# Designing a minibinder against a DUF2087 domain-containing protein

The binder covers a mostly helical surface of a DUF2087 domain-containing protein from Actinomycetes. This surface combines a hydrophobic patch, a cluster of charged side chains and an adjoining loop. The binder is a helical miniprotein of 67 residues.

Target sequence: MEQDDSASADGTPADGQRPADWRPVVAALANRDARAVWAQLIADGAPASEMSPARQRRALALLESVGLVRRADGVHEPVDTAFRELLATSASLQPRRTGVERFLRPDGRIDRFPAAADDRAALLAHIGDRVLADGETVTERELTERLTRFGDDPVTLRRYLVDAGILVRTRSGSEYARADVPADS

Starting binder: MNIRDFLMRNRDHPVVRETIAILRDAGVTEERLRRAERKAEEMEDGLEVILYLLLVAALAELERRRR

Modelled complex:
Amino acid sequence: MEQDDSASADGTPADGQRPADWRPVVAALANRDARAVWAQLIADGAPASEMSPARQRRALALLESVGLVRRADGVHEPVDTAFRELLATSASLQPRRTGVERFLRPDGRIDRFPAAADDRAALLAHIGDRVLADGETVTERELTERLTRFGDDPVTLRRYLVDAGILVRTRSGSEYARADVPADS
Amino acid sequence: MNIRDFLMRNRDHPVVRETIAILRDAGVTEERLRRAERKAEEMEDGLEVILYLLLVAALAELERRRR
């Protein structure tokens, strides 16, 4: 069964779009001439340049080979949709989530409390660094209010931070501070 | 997305390394990078940020040549 696509019969793959590869695009724009020519086409709509014709031809050929420029009727023009097309067909450049980011929602609240002790300690240290500055002392009420931005159970989170030695309760028992280097708790 | 945090966190990724090198080679000023940071705040995809930074580098190269 043949599909009625407008695919070329000369070997252009009609049955699949290859994922756009951003690596050649980045490599092309490492070339100074290519950067300048591309920007000039975007800004001015014309390839006029102080660059020699030979250098300009090489820059245009490079830009065309990676899809940033096309030639239509003998005129080079930027591909207005090049970035949109690259984004639509490329895997997102989100690095593998590592460290505590695995346990946080995008808004910074705890998504999941890790079972492994090292991961748990790292998550609690992350929260401690953001909830209380070195040398700062706050009341229990204020600390609990600050902790609400990380989850719905700030009282339990506060207890975890103290049990882990990230925060310490002051001698009066009414205030909290960051643990100094060797904390007793 | 904070551009500096994104670039430093991902500096081992080949495309991020090359993008940083391109920004330096194009002479992108701190002021220009700060303007780009404001525009990039609404971007959620790291590749979108990278591609935008490459455009910023290209415009900086053109401006340098026109002075």

All structures and binding outcomes here are computed predictions, with no affinity measurements behind them. Each variant is built on the parent sequence, meaning the best design up to that point, and is compared with it.

## E61K

E61K is predicted to hurt binding badly. Binder E61, on helix 4, lies against target R32, R35 and A36 and forms a salt bridge with R35. With lysine there, no reliable pose emerges, probably because a positive charge now faces two arginines. The parent sequence stays.

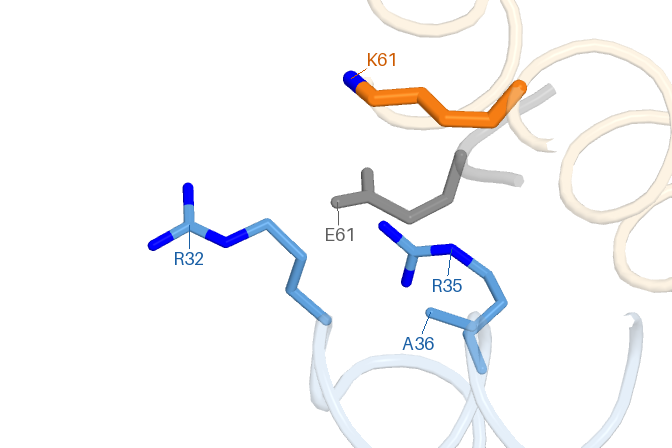
E61K beside target R32, R35 and A36, with the old side chain in gray, the new one in orange and target residues in blue. Throughout, dashed lines are the polar contacts of just the one model drawn; the text counts only contacts that most of the models share.

## L54S

L54S is expected to weaken binding greatly. Binder L54, on helix 4, rests against target V26 and L29. Serine is small and polar, so it likely leaves this hydrophobic spot poorly covered. The variant cannot be placed with confidence and is dropped.

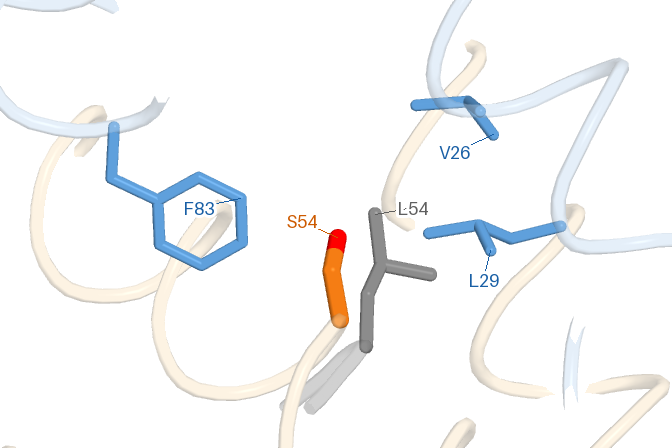
L54S laid onto the earlier pose, with target V26, L29 and F83.

## D45K

The complex bearing D45K is likely far looser than the parent's. Binder D45, in the loop before helix 4, hydrogen-bonds to target S92 and the backbone of target L93. Lysine's side chain cannot accept hydrogen bonds as aspartate's does, which may explain why the pose becomes uncertain. D45 is kept.

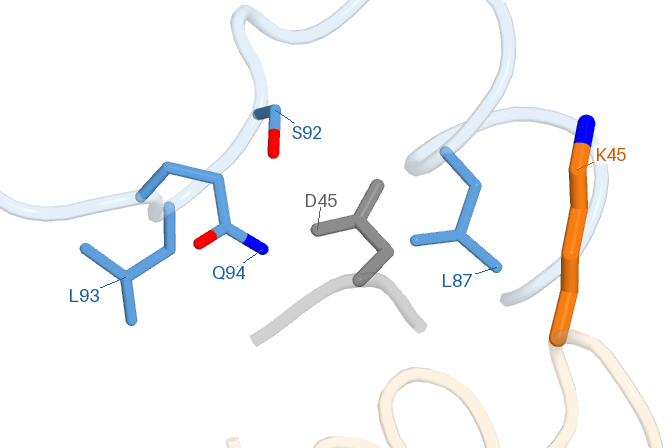
D45K laid onto the earlier pose, with target L87, S92, L93 and Q94.

## N10L

N10L falls far short of the parent sequence in predicted binding. Binder N10, on helix 1, only grazes target P95, yet the leucine variant has no dependable pose. So light a contact does not explain the loss. N10 stays.

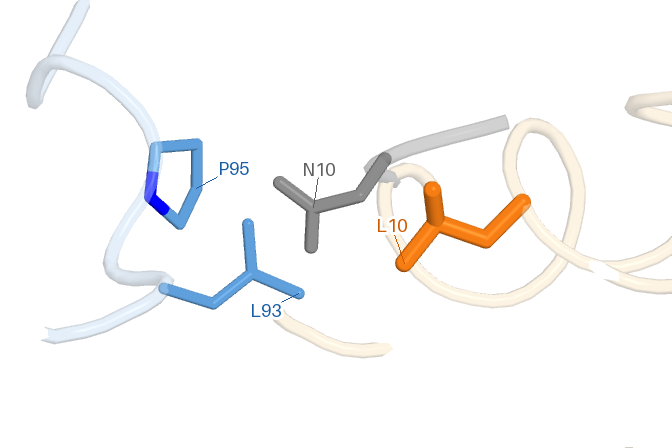
N10L laid onto the earlier pose, with target L93 and P95.

## I22Y+R66Y

Together, I22Y+R66Y do major harm to predicted binding. Binder I22, on helix 2, nestles against target L29, A30 and R35, while binder R66, on helix 4, forms a salt bridge with target D44. Tyrosine could crowd the first site and removes the charge at the second. The pose is unresolved, and neither substitution can be blamed alone. Both are discarded.

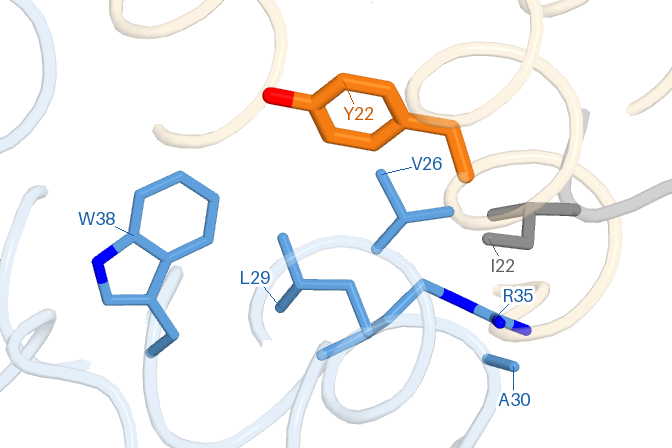
I22Y laid onto the earlier pose, with target V26, L29, A30, R35 and W38.

## D25L

D25L is expected to weaken binding sharply. Binder D25, on helix 2, forms salt bridges with target R32 and R35. Leucine can make neither, and no trustworthy pose remains, suggesting that this arginine pair needs acidic partners. D25 is retained.

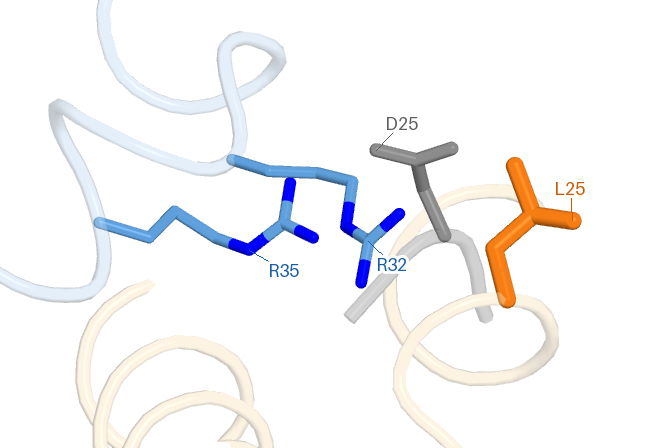
D25L beside target R32 and R35.

## A26G+L47Y

With A26G+L47Y, the complex is likely much looser than the parent's. Binder A26, on helix 2, just brushes target R35, and binder L47, on helix 4, sits against target W22 and L87. Glycine may destabilize the helix, or tyrosine may fit poorly in the leucine's place. The variant has no clear pose to help tell these apart, and it is set aside.

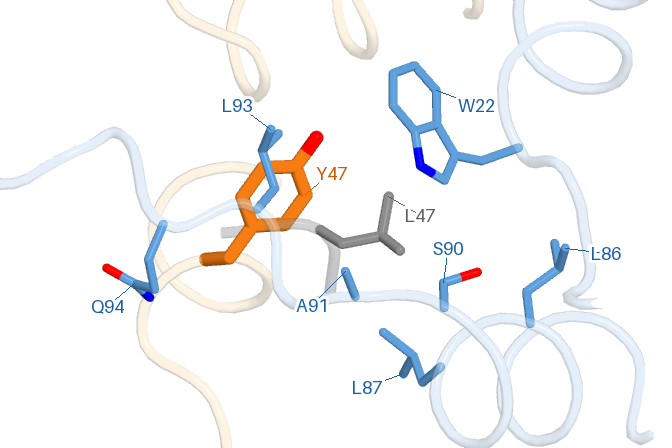
L47Y laid onto the earlier pose, with target W22, L86, L87, S90, A91, L93 and Q94.

## L47E+E61D

L47E+E61D greatly underperforms the parent sequence in predicted binding. L47E brings a charge to the hydrophobic contact with target W22 and L87. E61D keeps its charge but shortens the reach toward target R35. Either could account for the lack of a reliable pose, and neither is carried forward.

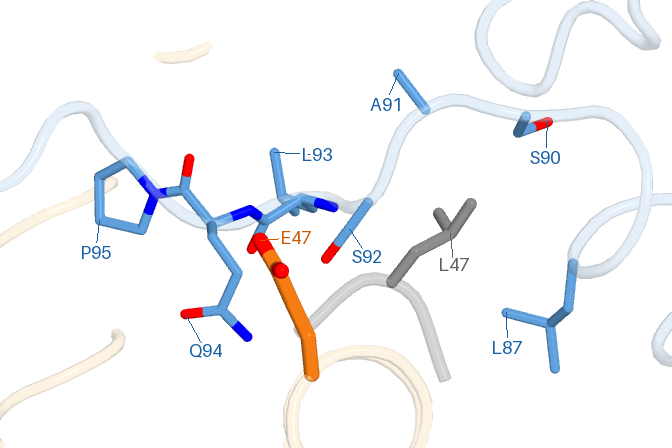
L47E laid onto the earlier pose, with target L87, S90, A91, S92, L93, Q94 and P95.

## V16A+L54R

V16A+L54R is predicted to damage binding severely. Binder V16, on helix 2, has only a marginal contact with target L93, whereas binder L54 covers target V26 and L29. The variant does not settle into a definite pose. Together with L54S, this suggests that position 54 needs a hydrophobic side chain, although V16A may contribute. The parent sequence stands.

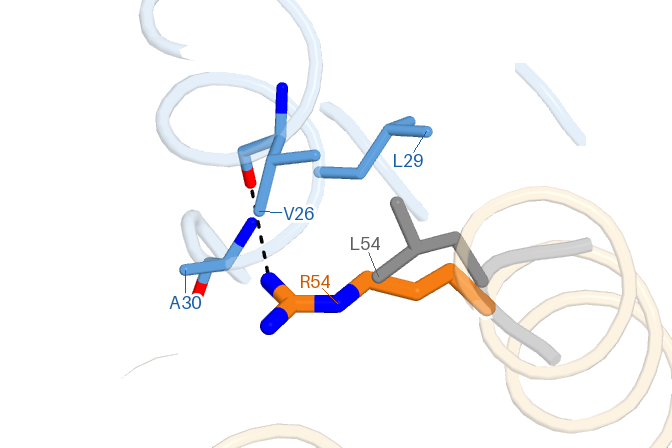
L54R beside target V26, L29 and A30.

## H13E

H13E is expected to improve binding. Binder H13, in the loop after helix 1, lightly touches target W22 and L93, and the glutamate makes no persistent target contact. Elsewhere, binder M8 gains a contact with target P106. The benefit may be indirect, as the contacts at position 13 do not explain it. This variant becomes the parent sequence.

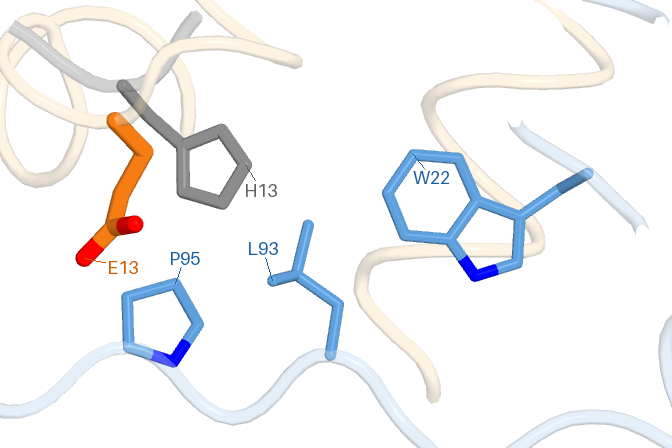
H13E with target W22, L93 and P95.

## E61R

The complex bearing E61R is likely far looser than the parent's. Arginine replaces the binder's salt-bridge partner for target R35, close to target R32, and the pose becomes unreliable. That both lysine and arginine fare so poorly points to charge repulsion. E61 stays.

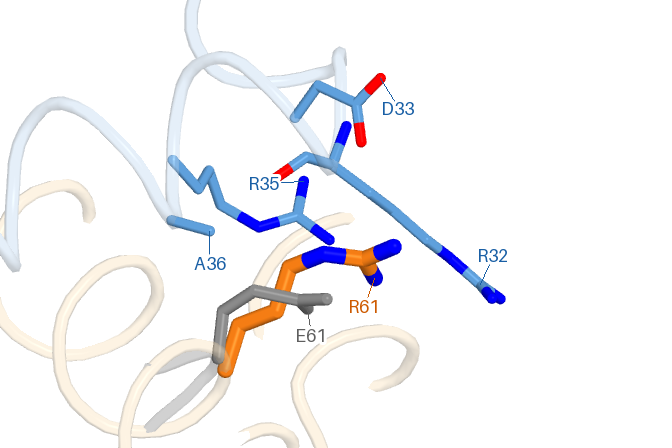
E61R laid onto the earlier pose, with target R32, D33, R35 and A36.

## R9E

R9E outperforms the parent sequence in predicted binding. Binder R9, on helix 1, has a salt bridge with target E101 in the starting design, but in the current parent it touches target L104 and hydrogen-bonds to its backbone. E9 instead lies against target R96 and T98. Binder N10 gains a hydrogen bond to the backbone of target R96, while binder M8 loses target P106.

An acidic side chain plausibly suits the neighborhood of R96, though no salt bridge appears there. R9E joins H13E in the parent sequence.

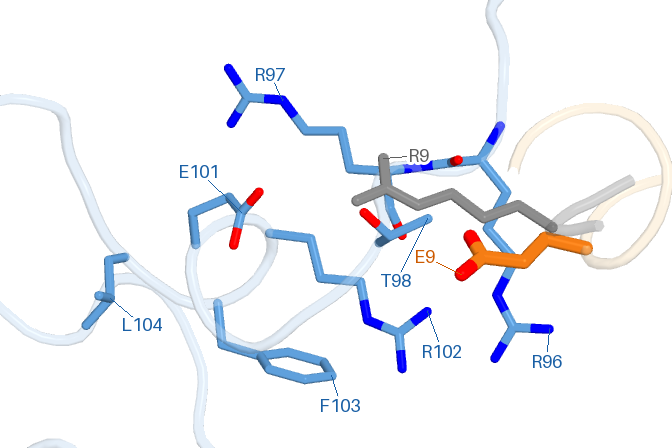
R9E with target R96, R97, T98, E101, R102, F103 and L104.

## E18D

E18D makes little difference to predicted binding. Binder E18, on helix 2, leans on target V26, which the shorter aspartate hardly reaches. Binder D5 also picks up a salt bridge with target R130. Either the changes offset each other or both matter little. E18 is kept.

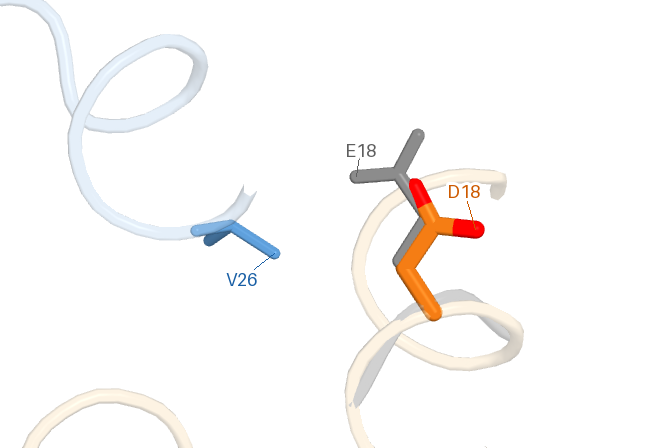
E18D beside target V26, with the old binder laid onto the new pose.

## L55E

L55E is expected to leave binding about as it is. Binder L55, on helix 4, lies against target W38, and glutamate keeps that contact, perhaps through the nonpolar stem of its side chain. The hydrogen bond from binder N10 to target R96 disappears without evident cost. The substitution is not adopted.

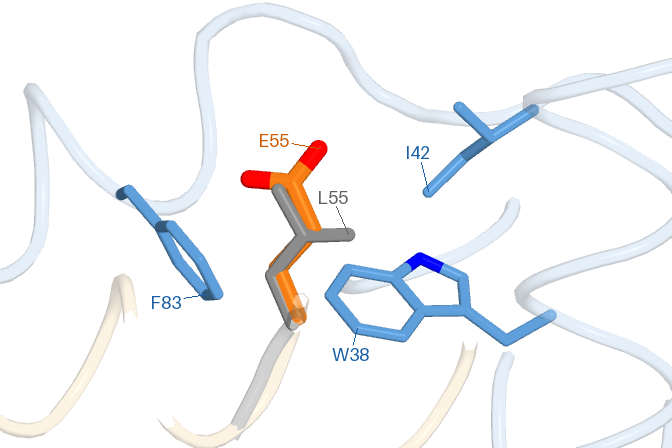
L55E with target W38, I42 and F83.

## A26H+L51T

With A26H+L51T, the complex is likely much looser than the parent's. Binder L51, on helix 4, fits against target F83, L86 and L87, a hydrophobic cluster that the smaller, more polar threonine may cover poorly. Histidine also adds bulk where binder A26 skims target R35. No convincing pose results, and the two effects cannot be separated. Both substitutions are dropped.

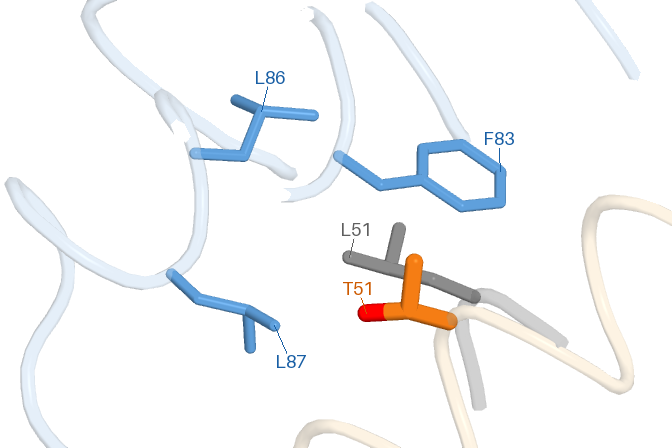
L51T laid onto the earlier pose, with target F83, L86 and L87.

## E42G+I50V

E42G+I50V surpasses the parent sequence in predicted binding. Binder position 42, in a loop, has no lasting target contact before or after. Binder I50, on helix 4, grazes target L93, and valine loses even that. The contacts do not explain the gain, and neither substitution can be credited alone. Both enter the parent sequence, alongside R9E and H13E.

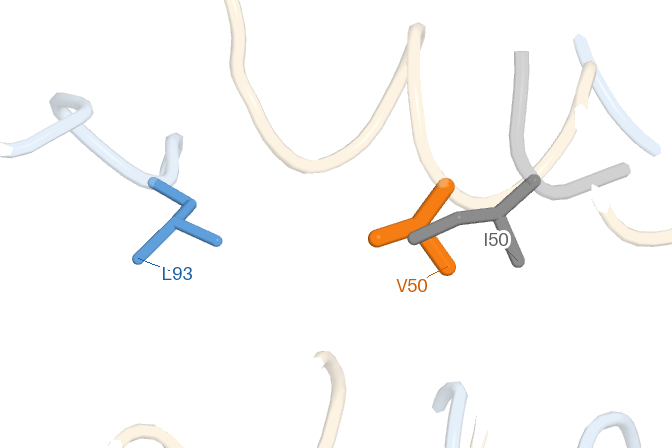
I50V with target L93.

## G46L

G46L has little effect on predicted binding. Binder G46, at the start of helix 4, shares a backbone-to-backbone hydrogen bond with target L93. Leucine preserves it and adds contacts with target L93 and P95. However, binder D45 loses its close contact with target S92 and its hydrogen bond to L93, and binder E13 loses a contact it has with L93 in the current parent. Gains and losses seem to cancel, and G46 stays.

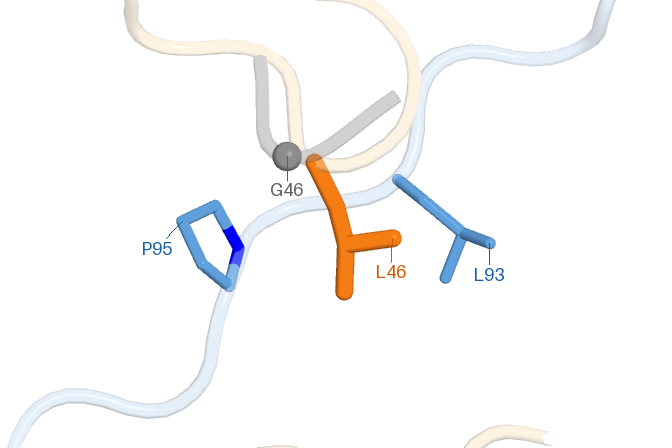
G46L beside target L93 and P95.

## R65M

R65M is expected to weaken binding greatly. Binder R65, on helix 4, forms a salt bridge with target D33, hydrogen-bonds to the backbone of target R32 and touches target A36. Methionine keeps only the A36 contact. The lost polar interactions apparently outweigh both the removal of a like charge near target R55 and a new backbone hydrogen bond between binder E9 and target R96. R65 is retained.

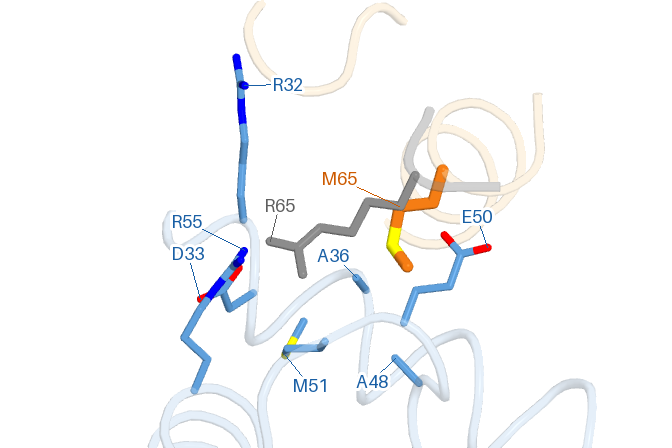
R65M with target R32, D33, A36, A48, E50, M51 and R55.

## The final design

The best design overall carries R9E+H13E+E42G+I50V. It is predicted to bind far better than the starting binder, and its interface is modelled with confidence.

Final binder: MNIRDFLMENRDEPVVRETIAILRDAGVTEERLRRAERKAEGMEDGLEVVLYLLLVAALAELERRRR

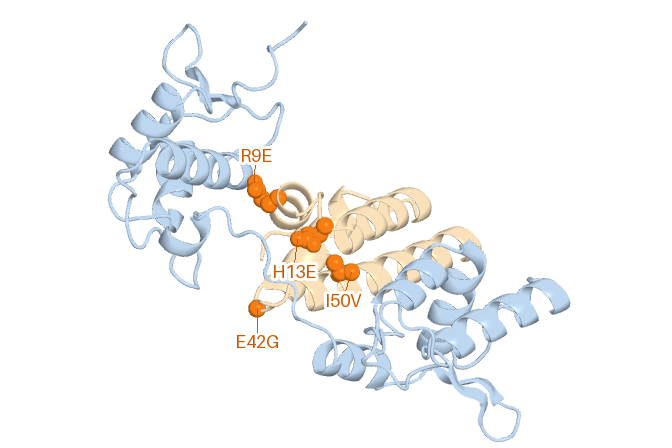
The whole final complex, with the target in pale blue, the binder in pale orange and side chains that differ from the start as orange spheres.

## What this target wants from a binder

The predictions favor acidic side chains at binder D25 and E61, facing target R32 and R35, and arginine at binder position 65, facing target D33. They strongly disfavor a positive charge at 61, and the nonpolar replacements tried at 25 and 65.

They also favor keeping aliphatic side chains at binder I22, L47, L51 and L54, over target W22, V26, L29, F83, L86 and L87. Polar, charged or aromatic replacements are best avoided here, though only L54 is tested alone. Binder positions 18 and 55 appear more forgiving, accepting aspartate and glutamate respectively.

Along the target loop from S92 to T98, the predictions favor aspartate over lysine at binder position 45, asparagine over leucine at 10, and glutamate at 9 and 13. E42G+I50V is favored as a pair. All the predicted gains come from the rim of the interface or beyond it, with the charged and hydrophobic center left intact.